Substitutions in a minibinder against a Bacillota thioesterase domain-containing protein

The target is a thioesterase domain-containing protein from Bacillota.

Target sequence: MGKVKTTEEIKKMEEEIRQNIKEIESRQPDHLYQKLKMEFYDWDYEERSVTVRYPVLDWELNHMKSMHGGIIASAIDTTSGITTSHFANHTITPTISININYLSPAMDGDAMLVKAKIDRMGKRLVNLTTNCYSENSGNVIATATVNFMLVGKQ

Starting binder: MEIDEYKLFKEAMKLKDKAIKELYKYKKKGDKKKYRELVEKYVNELKEIVKNTSKEFKELMFERFKFQLRAHIDEDLLKIIDKGLEEALK

Modelled complex:
């Protein structure tokens, strides 16, 4: 168990998260993760949470000029994976389930702040709450529960 | 003597949340003078939180504050944050 008390420790944790995001984006050029334009936003060590910023991009829009629900789901899955990978020391984490409630649109001209918080980390399972907020208004775009399997080859 | 900078980091993040919430109220009203007053207030509060911390911590907190508020305030008000860091480093 590591403690986080100093600026150096804070920066190290943040750099690990930023590197994980970059690694995900770099695996295949022009794939979904690179196109999402993910941006590290915030984290909380004690809460075990990471927040990633997703700008609302033109290619993501439905005919109502809001982010497609499938893209919101992808952001939820990806942010939950980043959070789990960081706090579970880079374990492979296949998705078991994602349950999403869509509450308000992510509109063109906005960004979505996706906060994934580990509720329980067991030996084989991780349970998360992952919620999406409008950067511009603070309104809740979506709420989700996420369950991952921990597959320990490494 | 060790300063628990993570505790101060958490305080700064709570301040940022408060700042954004309050800026939402006045953004809708269009009161630019009040907007400037609020940004100045929160920059001064951030300076107080970080006043006895390292240069690196001050830079990290002000950079984070600026990054997270950039969607809520214009370029002129972002310069107030820059000035606040300059003052905190003296």
């Amino acid at each position: 168990m590591g403690k986080v008390k100093t600026t150096e420790e804070i920066k190290k944790m943040e750099e690990e998260i930023r590197q994980n995001i970059k690694e995900i984006e770099s695996r295949q050029p022009d794939h979904l993760y690179q196109k999402l334009k993910m941006e590290f936003y915030d984290w909380d060590y004690e809460e075990r949470s990471v927040t990633v910023r997703y700008p609302v991009l033109d290619w993501e829009l439905n005919h109502m000029k809001s982010m497609h629900g499938g893209i919101i789901a992808s952001a939820i899955d990806t942010t939950s994976g980043i959070t789990t990978s960081h706090f579970a020391n880079h374990t492979i984490t296949p998705t078991i389930s994602i349950n999403i409630n869509y509450l308000s649109p992510a509109m063109d001209g906005d960004a979505m702040l996706v906060k994934a918080k580990i509720d329980r980390m067991g030996k084989r399972l991780v349970n998360l709450t992952t919620n999406c907020y409008s950067e511009n208004s603070g309104n809740v775009i979506a709420t989700a529960t996420v369950n991952f399997m921990l597959v320990g080859k490494q | 003597m060790e300063i628990d900078e993570y505790k101060l980091f958490k305080e700064a993040m709570k301040l940022k949340d408060k700042a954004i919430k309050e800026l939402y109220k006045y953004k809708k009203k269009g009161d630019k003078k009040k907007y400037r007053e609020l940004v100045e207030k929160y920059v001064n509060e951030l300076k107080e939180i970080v006043k006895n911390t390292s240069k690196e911590f001050k830079e990290l907190m002000f950079e984070r504050f600026k990054f997270q508020l950039r969607a809520h305030i214009d370029e002129d008000l972002l310069k107030i944050i820059d000035k606040g860091l300059e003052e905190a480093l003296k």

All structures and binding effects here are computed predictions, not experimental measurements.

Problem: In round 1, what does E5K/R64E do to the starting binder?

Solution: Predicted affinity falls sharply, and the start remains the running best. Binder E5 had hydrogen-bonded to target K5 and T7, and R64 had formed salt bridges with target E14 and D42. The variant has no reliable pose. A glutamate facing those acids plausibly repels them, but either charge reversal could be responsible.

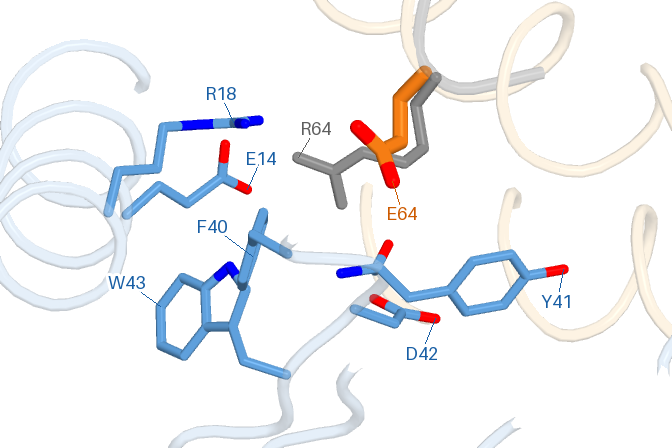
R64E, overlaid on the earlier pose near target E14 and D42, with the old side chain gray, the new orange and target residues blue. These views use one predicted model apiece and draw its polar contacts as dashes; a bond that most other predictions lack is treated as absent in the text.

Problem: How does A71G, in the binder's third helix, fare?

Solution: It ranks lower. Alanine rests against target E135, which glycine hardly reaches. Losing the methyl group probably costs packing and may loosen the helix.

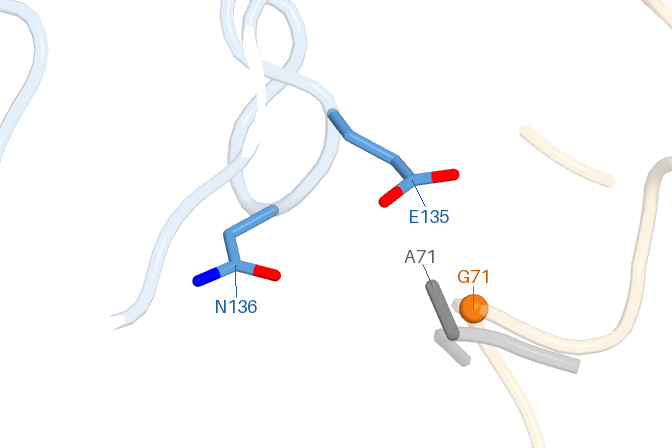
A71G beside target E135 and N136.

Problem: What follows from E56D/F57W in the same helix?

Solution: The design ranks far worse. Binder D56 now packs on target T7, while W57 keeps phenylalanine's contact there, adding a hydrogen bond and packing on target I10. However, binder E5 loses its backbone bond to target K5, and F9 leaves target W43. The pair may displace the first helix.

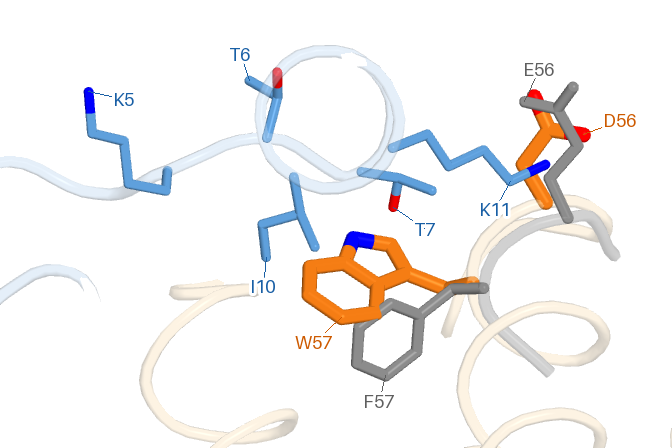
E56D/F57W near target T7, I10 and K11.

Problem: And F57Q/L60K?

Solution: This is a much poorer predicted binder. Binder F57 had packed on target T7, with L60 grazing target I10 and K11. No dependable pose emerges, so one can only suspect that this patch prefers nonpolar partners.

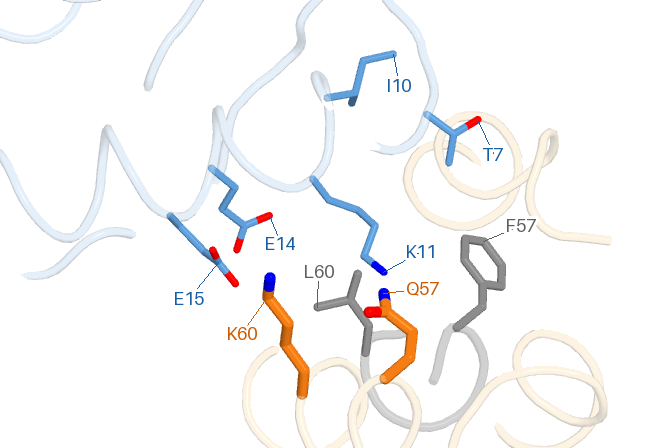
F57Q/L60K near target T7, I10 and K11.

Problem: Round 5 brings F9E/Q68Y. Which way does the prediction move?

Solution: Predicted affinity falls. Binder Y68 keeps glutamine's hydrogen bond to the target Y41 backbone and adds one to target D42. Binder E9 retains phenylalanine's contact with target I10 but loses W43. A carboxylate seems ill suited to those hydrophobic neighbors, though neither substitution is isolated.

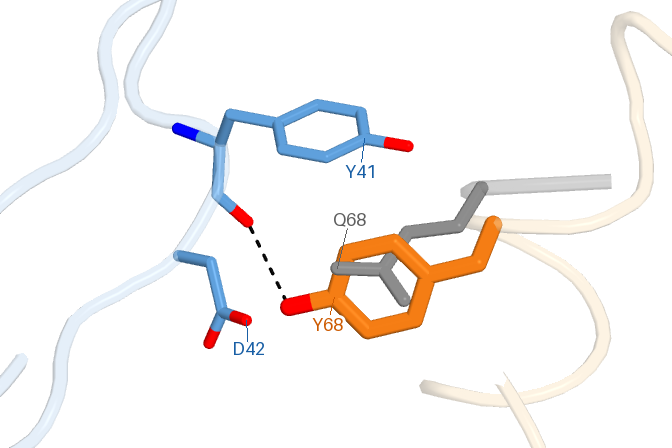
Q68Y beside target Y41 and D42.

Problem: What about E5F/Y24K, both in the first helix?

Solution: The predicted effect is strongly negative. Binder F5 packs on target K5 and T6 but makes none of glutamate's hydrogen bonds, and neighboring Y6 loses its backbone bond too. Binder K24 contacts only N136 of the target E135–G138 loop that tyrosine spanned. Either loss could matter.

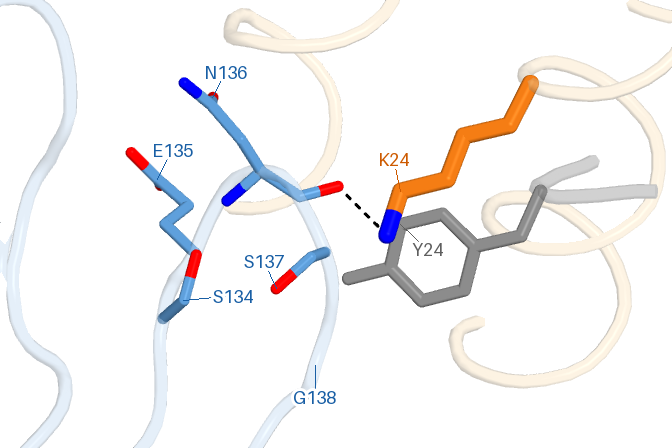
Y24K at the target S134–G138 segment.

Problem: How does Q68M compare with the running best?

Solution: It ranks about the same. Methionine gives up the hydrogen bond to the target Y41 backbone but packs on target Y41 and D42. That bond appears replaceable by packing.

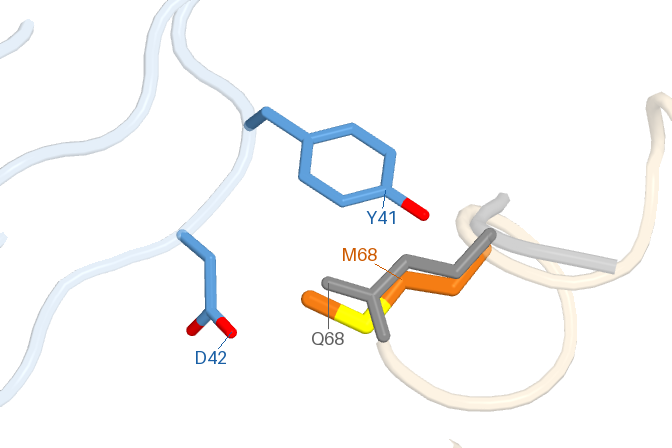
Q68M beside target Y41 and D42.

Problem: What does Y24L do?

Solution: Predicted affinity is essentially unchanged, so the start still stands. Leucine loses tyrosine's backbone bonds to target E135 and G138 and packs only on S137. Those bonds seem dispensable, which casts suspicion on E5F in round 6.

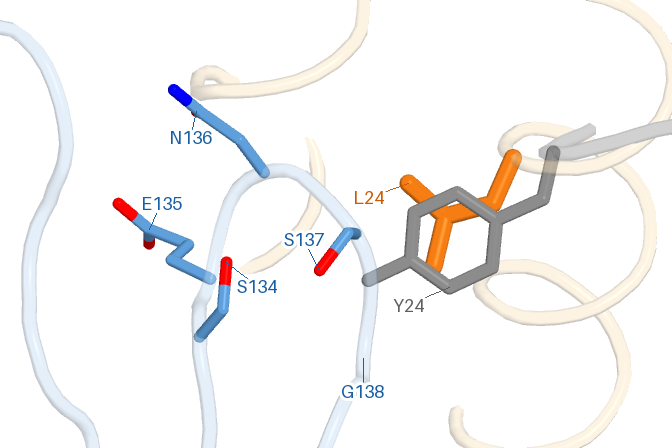
Y24L at the target S134–G138 segment.

Problem: Where does Y6L/K10R rank?

Solution: It ranks lower. Binder R10 preserves lysine's salt bridges to target D44 and E46. Binder Y6 had lain among target V4, K5, I10, Y45 and E46 and hydrogen-bonded to K5, D44 and Y45, whereas leucine only packs on Y45. Losing the large polar ring is the likelier cost.

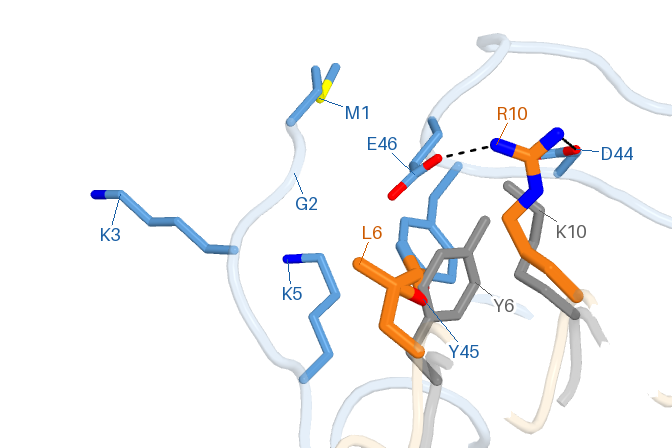
Y6L/K10R near target K5, D44, Y45 and E46.

Problem: Round 10 introduces M13K/A71P. What happens?

Solution: Predicted affinity rises, making this the running best. Binder M13 had only brushed target D42, while lysine forms a salt bridge with it and hydrogen-bonds to the target W43 backbone. Binder P71 packs on target E135 as alanine did. The added charge pairing is an appealing explanation, but proline may contribute.

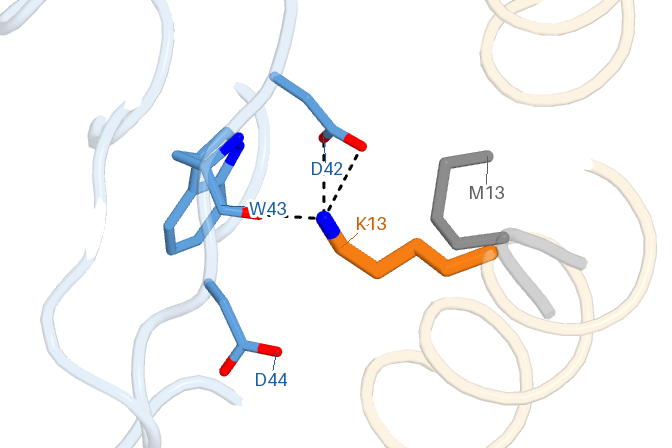
M13K near target D42, W43 and D44.

Problem: On this new background, how does K16Q/E56R fare?

Solution: It ranks worse. Binder Q16 loses lysine's salt bridge to target D42. Position 56, previously just grazing target T7, now pairs with target E8 but brings positive charge near target K11. Binder R70 also loses its bridge to target E39. The new pairing apparently cannot cover these costs.

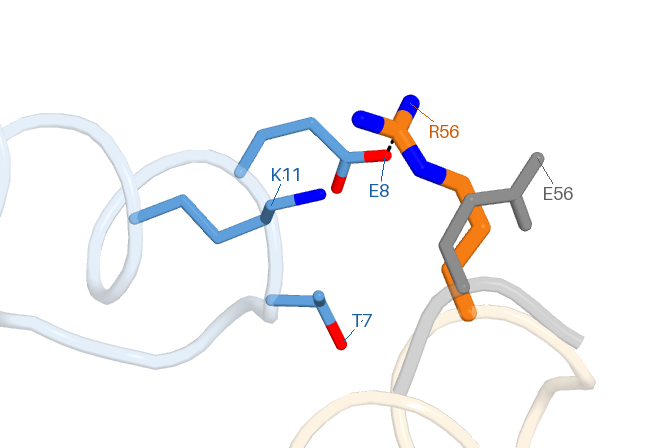
E56R near target T7, E8 and K11.

Problem: What is the effect of Y24T?

Solution: The ranking barely moves, and the running best is kept. Threonine scarcely reaches target N136, again suggesting that tyrosine's loop contacts add little.

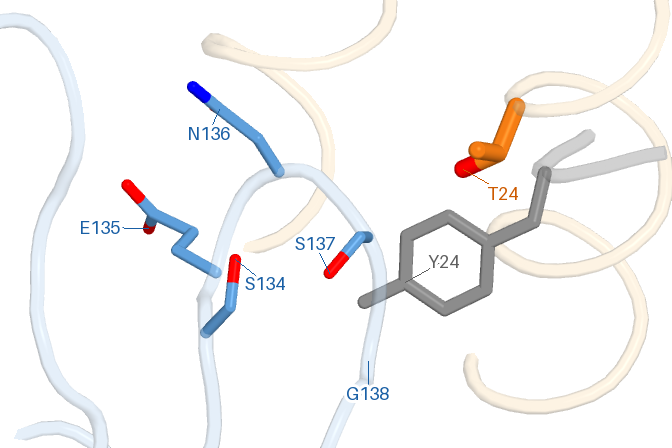
Y24T at the target S134–G138 segment.

Problem: What comes of Y6V/R64V?

Solution: Predicted affinity drops steeply, with no trustworthy pose. Valine is too short to copy binder Y6's packing from target V4 to E46, and lacks the charge for R64's bridges to target E14 and D42. Either could explain the result.

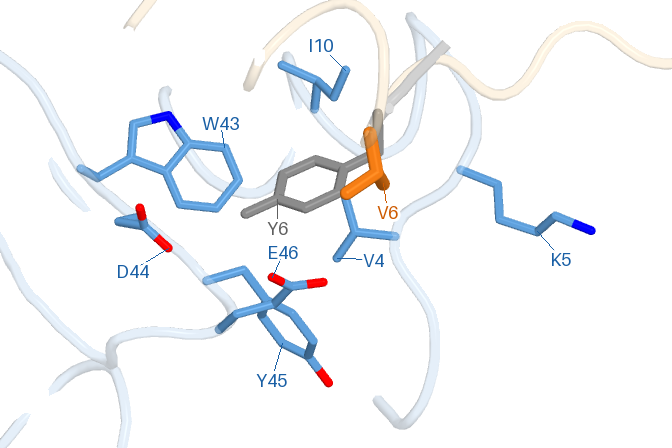
Y6V, overlaid on the earlier pose near target V4, I10, Y45 and E46.

Problem: How does K13T/Q68L perform?

Solution: It is a poorer predicted binder. Binder T13 loses lysine's links to target D42 and W43. Binder L68 trades its hydrogen bond for packing on target Y41 and D42. Since methionine made that trade harmlessly, the missing lysine is the likelier cause.

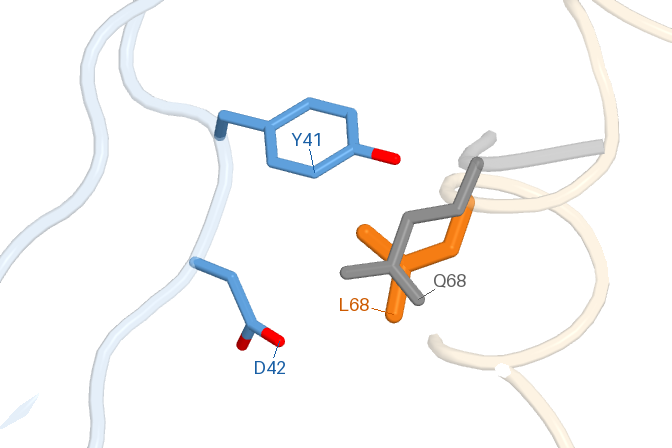
Q68L beside target Y41 and D42.

Problem: Round 15 tests F9A alone. What is the result?

Solution: It ranks far lower. Binder F9 had packed on target I10 and W43, while alanine holds no lasting contact, and binder K16's bridge to target D42 also disappears. The ring probably serves as a hydrophobic anchor, consistent with round 5.

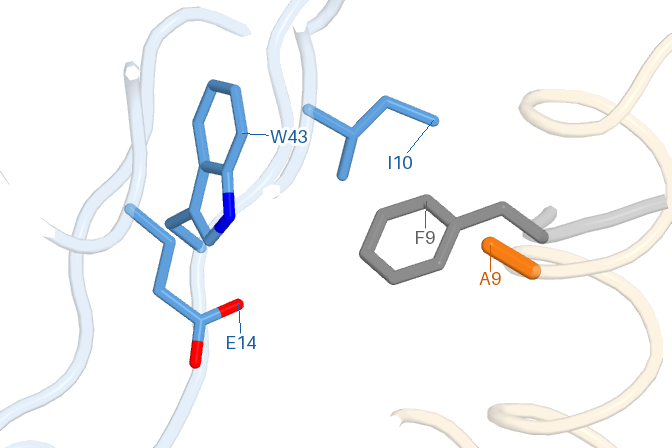
F9A near target I10, E14 and W43.

Problem: What does Y24R do?

Solution: The predicted effect is positive, and R24 joins the running best. Arginine hydrogen-bonds to the backbone of target E135 and N136, where tyrosine bonded to E135 and G138, and still packs on N136 and S137. Its guanidinium may suit backbone carbonyls better, though such similar contacts do not fully explain the gain.

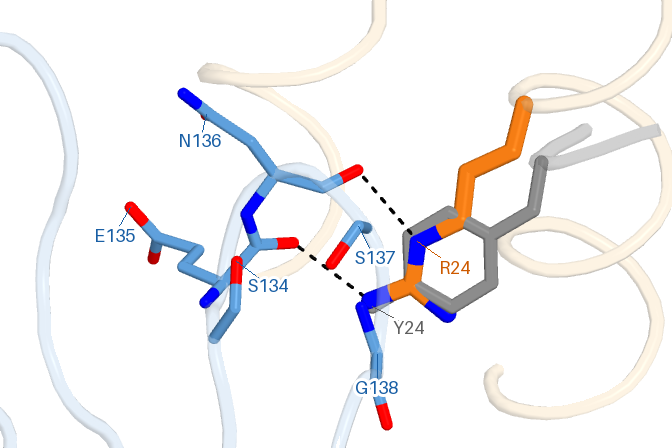
Y24R at the target S134–G138 segment.

Problem: And E56Y?

Solution: Predicted affinity falls. Tyrosine packs on target T7, which glutamate only skimmed, but binder R70 loses its bridge to target E39. The extra bulk may shift the third helix.

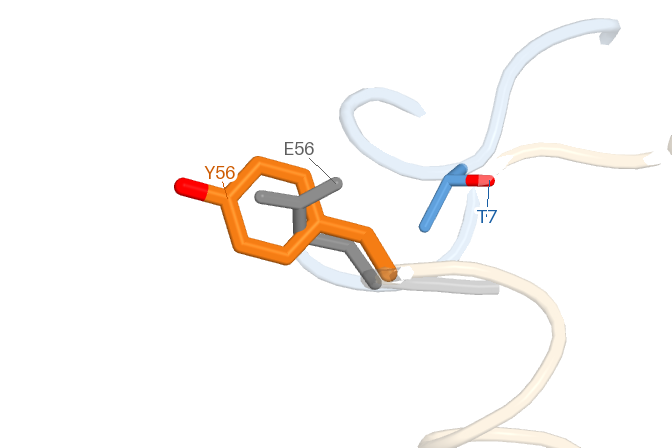
E56Y beside target T7.

Problem: How does Y35Q/M61L, in the second and third helices, compare?

Solution: It ranks higher and becomes the running best. Neither binder position steadily contacts the target before or after, although binder Y6 gains packing on target W43. An effect through the binder's own fold is possible, but the contacts leave the cause open.

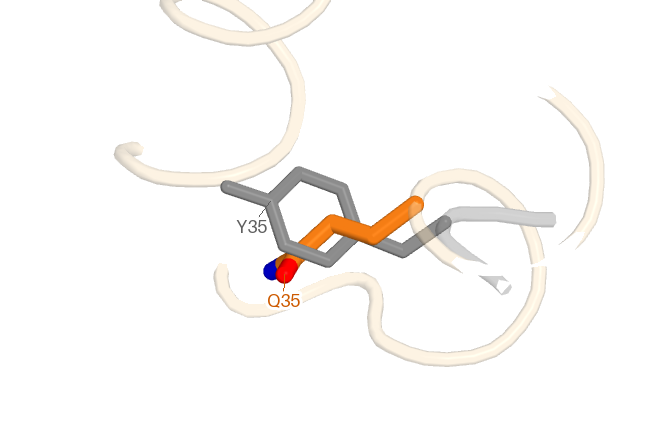
Y35Q, with no target residue close enough to draw.

The best design overall carries M13K/Y24R/Y35Q/M61L/A71P. It ranks far above the start, with a confidently predicted interface.

Final binder: MEIDEYKLFKEAKKLKDKAIKELRKYKKKGDKKKQRELVEKYVNELKEIVKNTSKEFKELLFERFKFQLRPHIDEDLLKIIDKGLEEALK

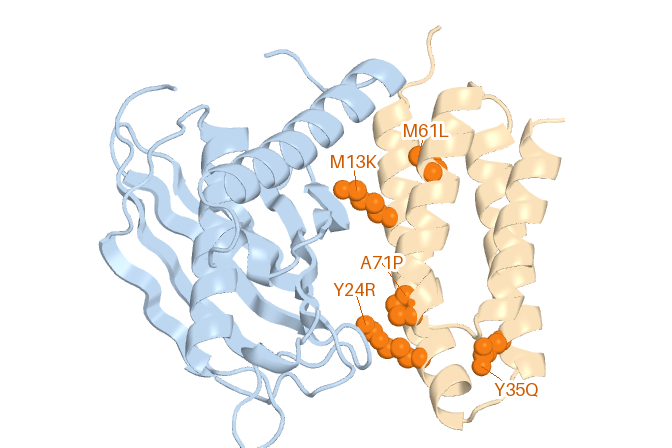
The final complex, with the target pale blue, the binder pale orange and side chains that differ from the start as orange spheres.

The predictions favor aromatic anchors on the binder's first helix: F9 against target I10 and W43, and Y6 among target V4, Y45 and E46. Beside them, they favor E5, hydrogen-bonding to target K5 and T7. Of these positions, only 9 is tested alone.

They also favor positive side chains facing the target's acids, with binder K10 at E46, K13 at D42, and R64 at E14 and D42, though this evidence comes from paired substitutions. Binder position 24 tolerates leucine or threonine but does best with arginine against the target E135–S137 backbone. Position 68 accepts glutamine or methionine over target Y41, position 71 suits alanine or proline against target E135, and nonpolar F57 and L60 appear worth keeping near target T7 and K11.

The predictions argue against shrinking the aromatic anchors, removing or reversing those positive charges, and placing glycine at 71 or tyrosine at 56. They give little reason to add a local contact that costs established ones elsewhere.